# Fitting a nanobody to a helical surface of mixed polarity

How does a binder cover a helical surface where proline, alanine, valine and leucine lie beside histidine and glutamate? The nonpolar groups invite broad aromatic side chains, but burying their polar neighbors is costly unless the binder replaces the hydrogen bonds they make with water. This site on bacterial 2-(R)-hydroxypropyl-CoM dehydrogenase poses both demands at once.

Target sequence: MLESQGRVAMVSGASRGIGRAVVERLLESGFTVSAGMRSPDALPEHPRLSRHRYDAEDLASAEGWVAGTLARHGRLDGLVNAAGINPMAGLHDADETALDALWRVNVKGPARLIRLAWPHLVAAGHGRVVNLSSLSGKRVKNANLGYAMSKFAVVALTHEVRREGWEQGIRATAVCPSFVNTDMTGHVTSWPREKMTQPADLARLIETCLLLPDEAVVAELLVNCRLEDLF

Starting nanobody: QWQLVESGGGLVQAGGSLRLSCTASGFTFSDSFLGWYRQTAGNEREWVAFIYLSGFTFYADSVKGRFTISRDNAKNTVYLQMNSLKPEDTAVYYCAAFDPKENRNFHWGQGTPVTVSS

This is the structural model for those sequences.
Amino acid sequence: MLESQGRVAMVSGASRGIGRAVVERLLESGFTVSAGMRSPDALPEHPRLSRHRYDAEDLASAEGWVAGTLARHGRLDGLVNAAGINPMAGLHDADETALDALWRVNVKGPARLIRLAWPHLVAAGHGRVVNLSSLSGKRVKNANLGYAMSKFAVVALTHEVRREGWEQGIRATAVCPSFVNTDMTGHVTSWPREKMTQPADLARLIETCLLLPDEAVVAELLVNCRLEDLF
Amino acid sequence: QWQLVESGGGLVQAGGSLRLSCTASGFTFSDSFLGWYRQTAGNEREWVAFIYLSGFTFYADSVKGRFTISRDNAKNTVYLQMNSLKPEDTAVYYCAAFDPKENRNFHWGQGTPVTVSS
Repeated sequence: MLESQGRVAMVSGASRGIGRAVVERLLESGFTVSAGMRSPDALPEHPRLSRHRYDAEDLASAEGWVAGTLARHGRLDGLVNAAGINPMAGLHDADETALDALWRVNVKGPARLIRLAWPHLVAAGHGRVVNLSSLSGKRVKNANLGYAMSKFAVVALTHEVRREGWEQGIRATAVCPSFVNTDMTGHVTSWPREKMTQPADLARLIETCLLLPDEAVVAELLVNCRLEDLF
Repeated sequence: QWQLVESGGGLVQAGGSLRLSCTASGFTFSDSFLGWYRQTAGNEREWVAFIYLSGFTFYADSVKGRFTISRDNAKNTVYLQMNSLKPEDTAVYYCAAFDPKENRNFHWGQGTPVTVSS
């Protein structure tokens, strides 16, 4: 296992849900955390936490966040892409606005951050990238085609990061949960909230992915709170 | 062959200025991410300044406002203008280049020493 102390991780979507649980878990384990969110004052202060404005649709905010991380902490060891959206975008919808937004936020946002972080992850020597996909990135089941398409693309992006970064010590994991007990699933009535995956439990798995040695890195992590035939 | 050569180091009084240059050969300079690092005896190399392909520049807090990184793609050269130098800036300065298309590692120069006298 890599040593958590002295490692710096960027976490997007940090104000709530999975991203917030990841920030909290990494601080508890000894990481220095650079949190990216749309409203940076949403997290309480911590001696090993820096807070930055980040908007997945805003290149200047992505550049500013990477720059602020390096200026404050001097290195970058991990990147957790937890920011995302899930508007309804069906196959028969003539209005493509939601589909375009899904691509910009769920796919281009993470891809841009990875590109900007890349030299710094290489320089650190054991760079770790975790992209929040979904089981919707592995199969089509729920009635939101646009979300599924964006999450399949995130799995593909993650494998390309794994391939391109391998010789430079970069390892990458696509984390593919089903229902997670967050505000994003607030409208789900088909499955009880106490039987969903809890954000804290997913955060432990993500911490593990960030600390595994070069020889034992998980390519995809499939997490289901219920039995499915294949997952 | 990839090669980076630094120049412009030397001895300078506190409050003075130096301009470091790093000339590159053997790779596509215009597609490279560029930075400056420095190292004092017995310590790890520390990041000083970086310039993205977009032209966006950023700096360590210890040098912000005093140092400026720039690039000249026609001359295959990256610069570090160092103003208001302090004794704490004494180090060996290294330029670094990273070409994400062809090369997935940093290329380092040999270093140029800078000494700032009090």

Positions count from 1 along these sequences, not by Kabat or IMGT. Target residues are always marked as such, and all others belong to the binder.

At the start, CDR1 and CDR3 gather phenylalanines around target Pro119, while CDR2 spans that helical region and the helix carrying target Glu63 and Ala67. Framework residues Trp47 and Asp61 extend the contact to target Ala71.

All structures here are predicted, and designs are ranked by a computational score, not by experiment. Each trial makes two edits to the best design so far and is compared with it. In close-ups, old side chains are gray, new ones orange and target residues blue.

## 1. Phe50 to arginine, Asn105 to aspartate

Phe50 in CDR2 lay against target Pro119 and His120, and Asn105 in CDR3 against target Gln168. With both replaced by charged residues, the design ranked far worse and had no confident pose. Burying arginine without an acidic partner may be costly, though the aspartate could also contribute.

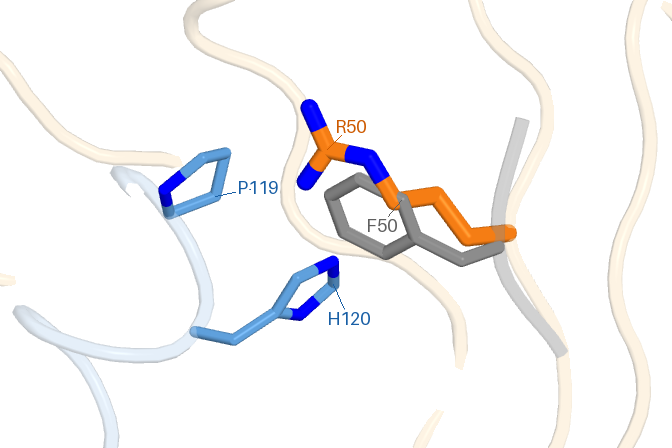
Phe50 to arginine, laid onto the earlier design's pose, with target Pro119 and His120. Throughout, dashed lines are the polar contacts of just the one model drawn; the text goes by what most predictions agree on, which may be fewer bonds.

## 2. Tyr52 to threonine, Phe98 to methionine

Tyr52 in CDR2 packed on target Glu63 and Leu116, hydrogen bonding to that leucine's backbone and to target His120. Phe98 in CDR3 covered target Trp118, Pro119 and Val122. The variant ranked far worse, with no confident pose. Threonine is probably too short to reach the tyrosine's partners, and flexible methionine lacks a ring's flat packing face.

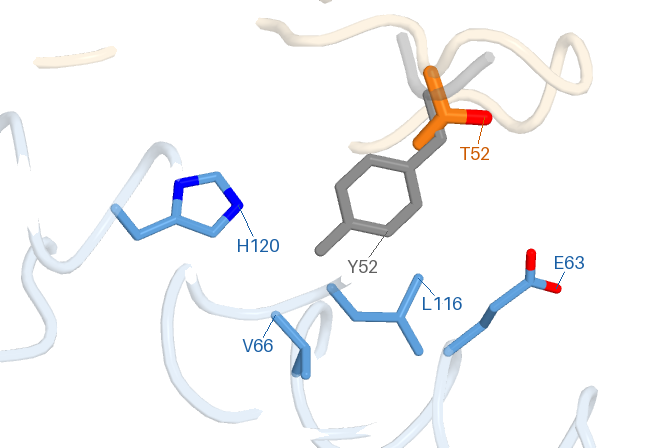
Tyr52 to threonine, laid onto the earlier design's pose, with target Glu63, Val66, Leu116 and His120.

## 3. Tyr59 to valine, Asn103 to threonine

Tyr59 in CDR2 only grazed target Ala71, and Asn103 in CDR3 had no consistent contact. The variant ranked far better and became the running best.

Val59 still grazed target Ala71, and Thr103 barely reached target Gln168. Elsewhere, Asp61 gained a backbone-to-backbone hydrogen bond with target Ala71, while Arg104 lost its bond to the backbone of target Glu164. Both new residues branch at the beta carbon, which restricts backbone shape, so they may act by positioning their neighbors.

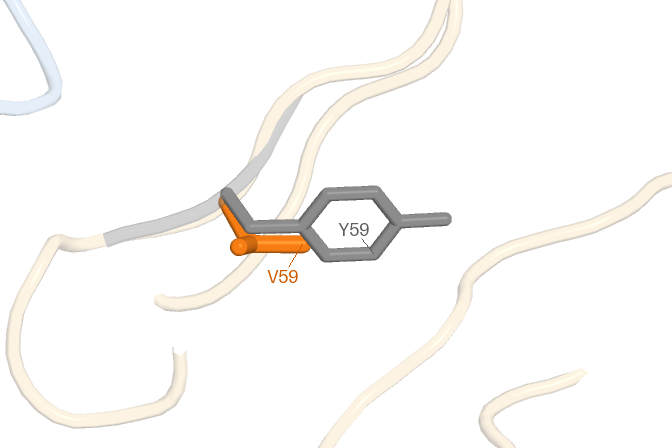
Tyr59 to valine, with no target residue near enough to draw.

## 4. Val59 to tyrosine, Phe106 to tryptophan

Val59 barely met target Ala71, whereas Phe106 in CDR3 rested on target Pro119, Val122 and Ala123. The design ranked worse.

The restored tyrosine kept the same slight contact. Trp106 hydrogen bonded to the backbone of target Pro119 but left target Val122. Phe58 also lost target His120, and Arg104 lost target Glu164. The new bond may not repay the lost packing, although reversing part of the previous trial could matter too.

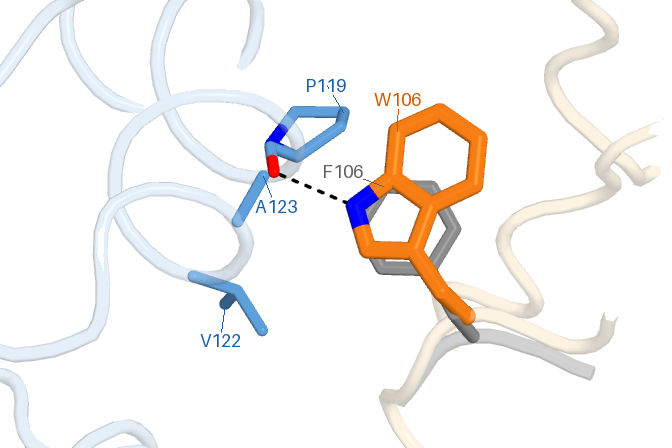
Phe106 to tryptophan, with target Pro119, Val122 and Ala123.

## 5. Phe56 to leucine, Asn105 to valine

Phe56 in CDR2 lay over target Glu63 and Ala67, and Asn105 touched target Gln168. This pair ranked far worse and gave no confident pose. Leucine keeps the hydrophobicity but may cover a helix less well than a flat ring, and valine offers a glutamine no polar partner.

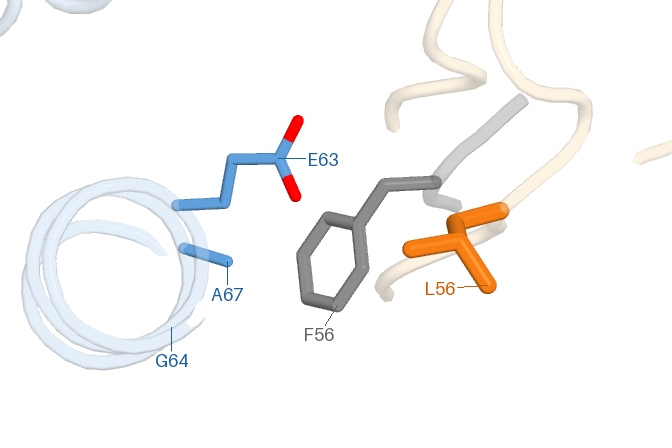
Phe56 to leucine, with target Glu63, Gly64 and Ala67.

## 6. Phe33 to valine, Ser54 to arginine

Phe33 in CDR1 packed on target Pro119, and Ser54 in CDR2 hydrogen bonded to target Glu63. The variant ranked far worse and could not be placed confidently. Valine may fall short of the proline. Arginine complements glutamate in charge, but may be too long for a spot where serine already reaches.

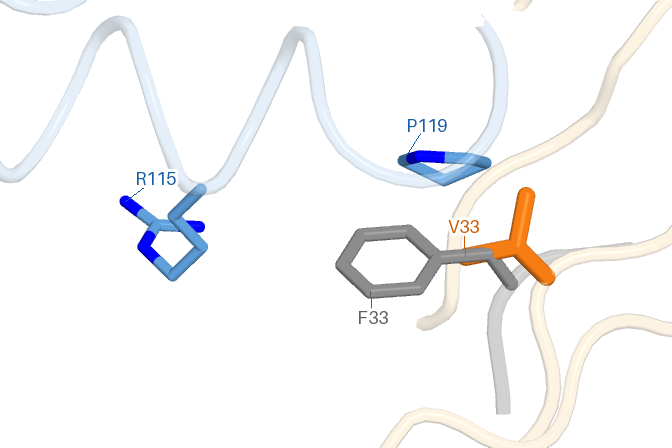
Phe33 to valine, with target Arg115 and Pro119.

## 7. Phe33 to isoleucine, Ser54 to glycine

The same contacts are at stake, Phe33 with target Pro119 and Ser54 with target Glu63. The result ranked far worse.

Ile33 still touched the proline, and the Thr103 backbone gained a hydrogen bond to target Gln168. However, Gly54 made no steady contact, and Tyr52 came off target Glu63. Leaving that carboxylate without the serine hydroxyl is a plausible cost, though it cannot be separated from the isoleucine's effect.

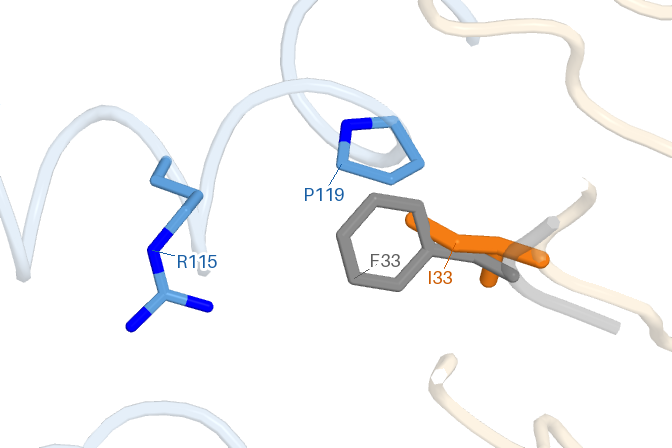
Phe33 to isoleucine, with target Arg115 and Pro119.

## 8. Phe33 to valine, Phe98 to histidine

Both phenylalanines touched target Pro119, with Phe98 also reaching target Trp118 and Val122. The design ranked far worse, and no confident pose emerged. Proline packs well against aromatic faces, so removing one ring and making the other smaller and more polar probably weakens this cluster.

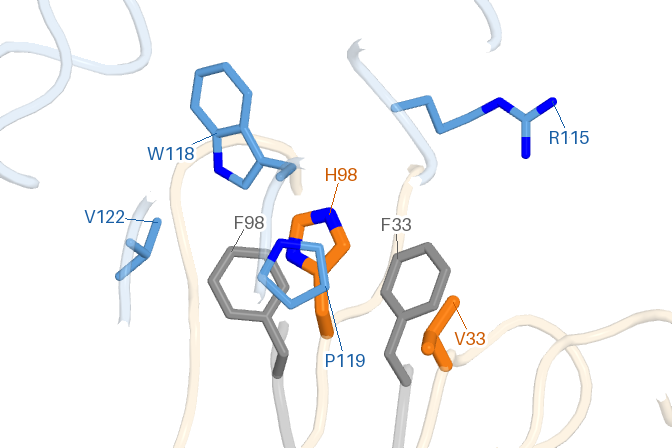
Phe98 to histidine and Phe33 to valine, with target Arg115, Trp118, Pro119 and Val122.

## 9. Phe50 to arginine, Asn105 to phenylalanine

Phe50 contacted target Pro119 and His120, and Asn105 contacted target Gln168. The variant ranked far worse, without a confident pose. Arg50 has now given this result with two different partners, which casts suspicion on it, but both variants also removed Asn105.

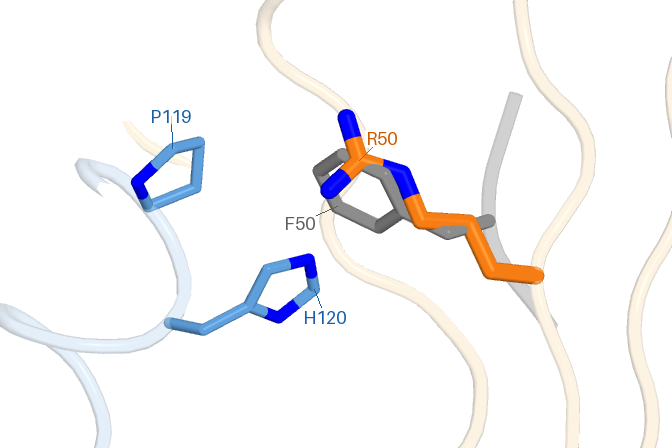
Phe50 to arginine, with target Pro119 and His120.

## 10. Phe58 to lysine, Phe98 to tryptophan

Phe58 in CDR2 bridged target Ala67, Leu70 and His120, while Phe98 covered target Trp118, Pro119 and Val122. The pair ranked far worse and yielded no confident pose. Lysine would bring charge onto a largely nonpolar patch, and tryptophan may fit poorly in the smaller ring's place.

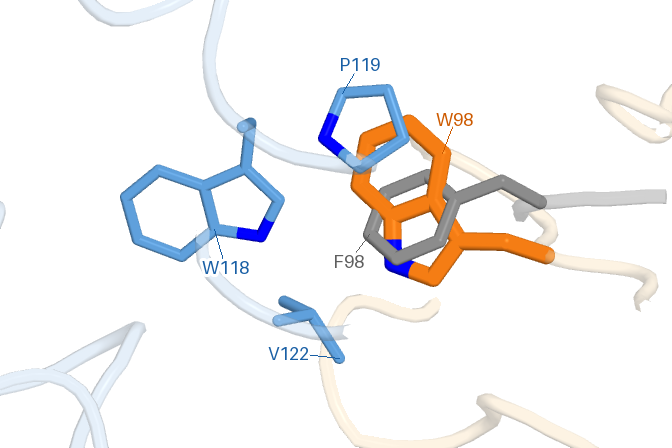
Phe98 to tryptophan, with target Trp118, Pro119 and Val122.

## 11. Phe50 to glycine, Thr57 to alanine

Phe50 packed against target Pro119 and His120, while Thr57, also in CDR2, had no steady contact. The variant ranked far better and became the running best.

Neither new residue held a contact with the target. Phe33 now reached target His120, while Trp47 lost target Ala71 and Tyr52 lost target Glu63. Removing a ring may have relieved crowding at the center, though Ala57 could contribute through loop shape. A side chain that touches the target is not necessarily needed.

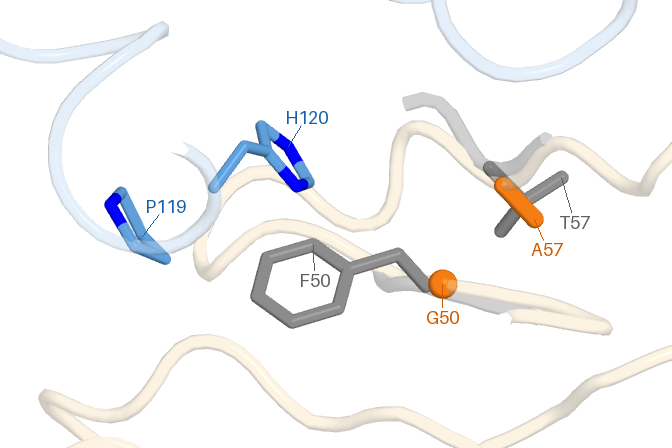
Phe50 to glycine and Thr57 to alanine, with target Pro119 and His120.

## 12. Phe33 to alanine, Tyr52 to leucine

Phe33 now covered target Pro119 and His120, and Tyr52 hydrogen bonded to that histidine and the backbone of target Leu116. The design ranked far worse, with no confident pose. With glycine already at 50, shrinking two more side chains probably leaves the center underfilled and the histidine without a partner.

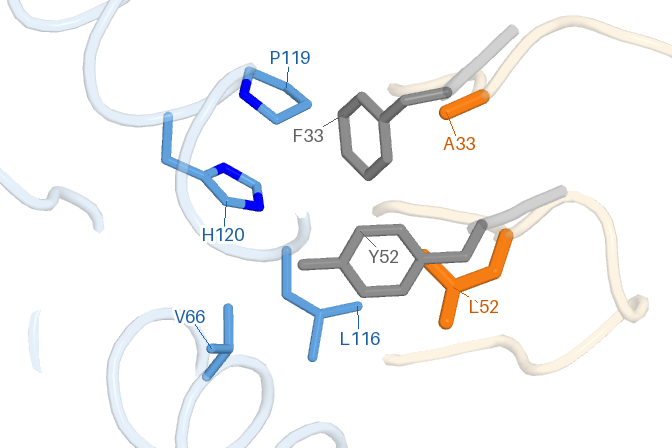
Tyr52 to leucine and Phe33 to alanine, with target Val66, Leu116, Pro119 and His120.

## 13. Phe98 to tryptophan, Arg104 to serine

Phe98 sat on target Trp118, Pro119 and Val122. Arg104 in CDR3 touched target Glu164, close to the like charge of target Arg163. The variant ranked worse.

Trp98 lost the valine contact, Ser104 barely met target Gln168, and Ser54 lost its bond to target Glu63. These losses apparently outweighed any relief of repulsion, along with a new salt bridge from Glu44 to target Arg75 and packing of Trp47 on target Gly74.

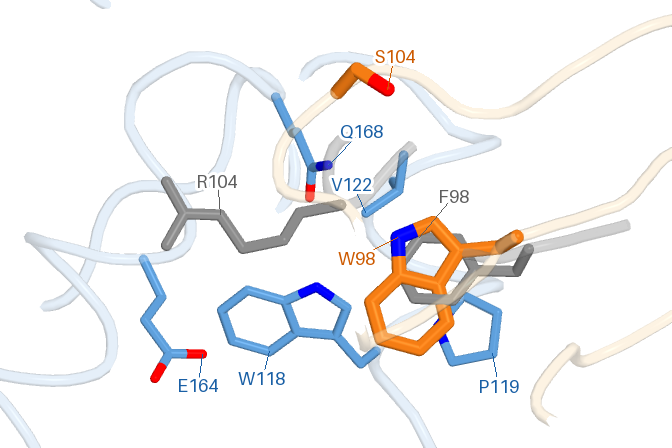
Phe98 to tryptophan and Arg104 to serine, with target Trp118, Pro119, Val122, Glu164 and Gln168.

## 14. Phe98 and Arg104 to tyrosine

Again Phe98 began on target Trp118, Pro119 and Val122, and Arg104 on target Glu164. The design ranked far worse.

Tyr98 hydrogen bonded to target Trp118 but lost target Val122, and Tyr104 packed on target Glu167. Glu44 paired with target Arg75, and Trp47 regained target Ala71. The lost valine contact may matter, but the contacts do not explain so large a fall.

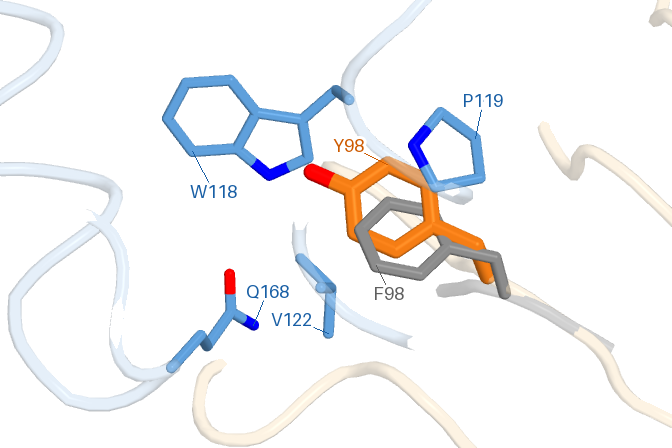
Phe98 to tyrosine, with target Trp118, Pro119, Val122 and Gln168.

## 15. Phe33 to methionine, Asn105 to valine

Phe33 lay on target Pro119 and His120, and Asn105 on target Gln168. The variant ranked far worse.

Met33 kept both contacts, but Val105 barely reached the glutamine. Phe58 lost target His120, and Phe98 lost target Val122. Looser central packing may have outweighed peripheral gains: Glu44 with target Arg75, Trp47 with target Ala71 and Phe56 with target Gly64.

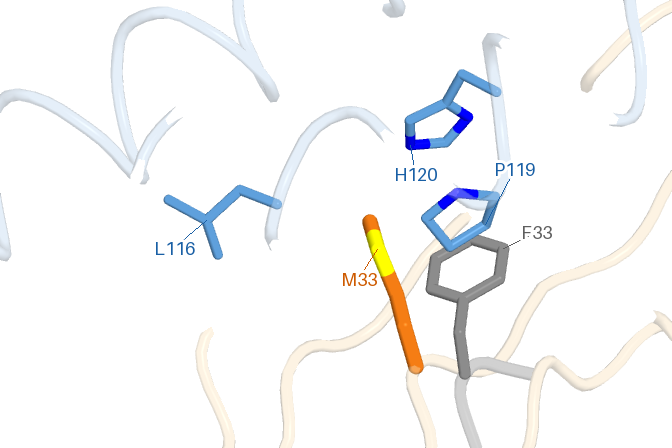
Phe33 to methionine, with target Leu116, Pro119 and His120.

## 16. Phe33 to glutamate, Tyr52 to phenylalanine

Phe33 packed on target Pro119 and His120, while Tyr52 hydrogen bonded to that histidine and the backbone of target Leu116. The design ranked better and became the running best.

Glu33 kept the proline contact and took over hydrogen bonding to the histidine, while Phe52 packed on target Glu63, Val66 and Leu116. Asn105 gained a hydrogen bond to target Gln168 and Trp47 regained target Ala71, although Phe58 left target His120. The edits appear complementary, one supplying the polar partner that the other removes, but neither was tested alone.

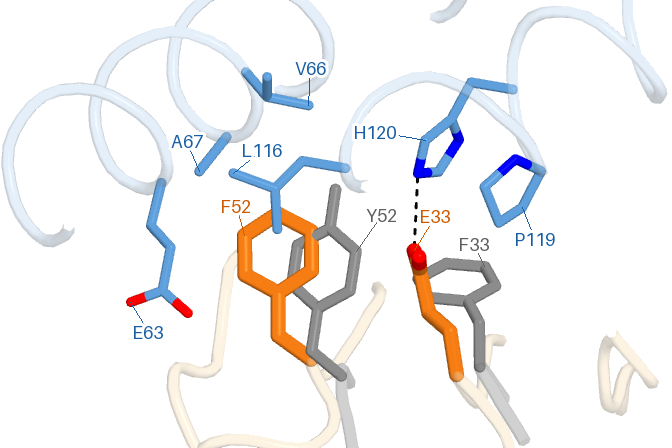
Tyr52 to phenylalanine and Phe33 to glutamate, with target Glu63, Val66, Ala67, Leu116, Pro119 and His120.

## 17. Glu33 to methionine, Phe52 to histidine

Glu33 touched target Pro119 and bonded to target His120, and Phe52 covered target Glu63, Val66 and Leu116. The variant ranked far worse and had no confident pose. Methionine cannot match the carboxylate's hydrogen bonding, and histidine probably suits the valine and leucine less well than phenylalanine.

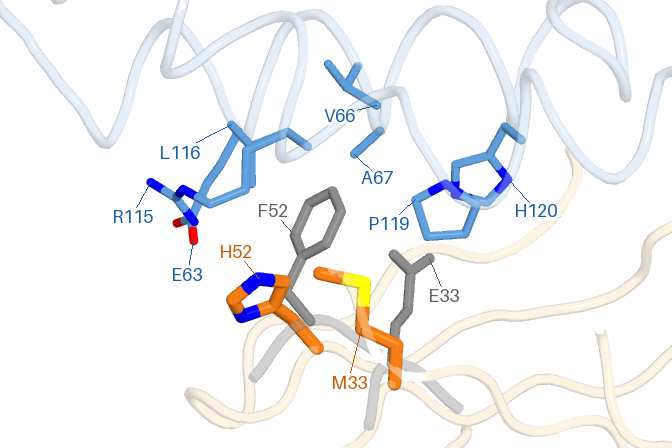
Phe52 to histidine and Glu33 to methionine, laid onto the earlier design's pose, with target Glu63, Val66, Ala67, Arg115, Leu116, Pro119 and His120.

## What this target wants from a binder

The best design overall came from trial 16. It ranked far better than the start and has a confident predicted interface, with Glu33, Gly50, Phe52, Ala57, Val59 and Thr103 as its changed residues.

Final nanobody: QWQLVESGGGLVQAGGSLRLSCTASGFTFSDSELGWYRQTAGNEREWVAGIFLSGFAFVADSVKGRFTISRDNAKNTVYLQMNSLKPEDTAVYYCAAFDPKETRNFHWGQGTPVTVSS

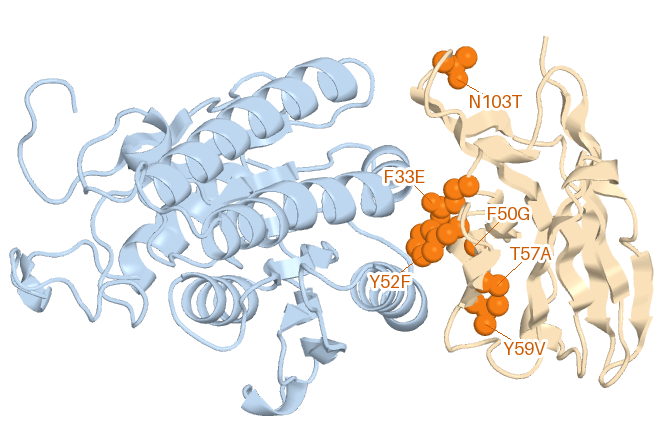
The final complex, with the target pale blue, the binder pale orange and side chains that differ from the start as orange spheres.

The predictions favor aromatic cover for the nonpolar helical faces. Phe98 and Phe106 share target Pro119 and Val122, while Phe52, Phe56, Phe58 and Trp47 follow the helix from target Glu63 to Ala71. They also favor well-placed partners for the polar groups: Glu33 for target His120, Ser54 for target Glu63 and Asn105 for target Gln168. Gly50 with Ala57, and Val59 with Thr103, are favored despite making little direct contact.

Because edits came in pairs, advice on single positions remains inference. The rankings argue against positive charges at 50, 54 and 58, larger rings at 98 and 106, and aliphatic replacements at 33, 52 and 56. This surface appears to suit rings that cover it without crowding, with hydrogen bond partners kept for its histidine, glutamate and glutamine.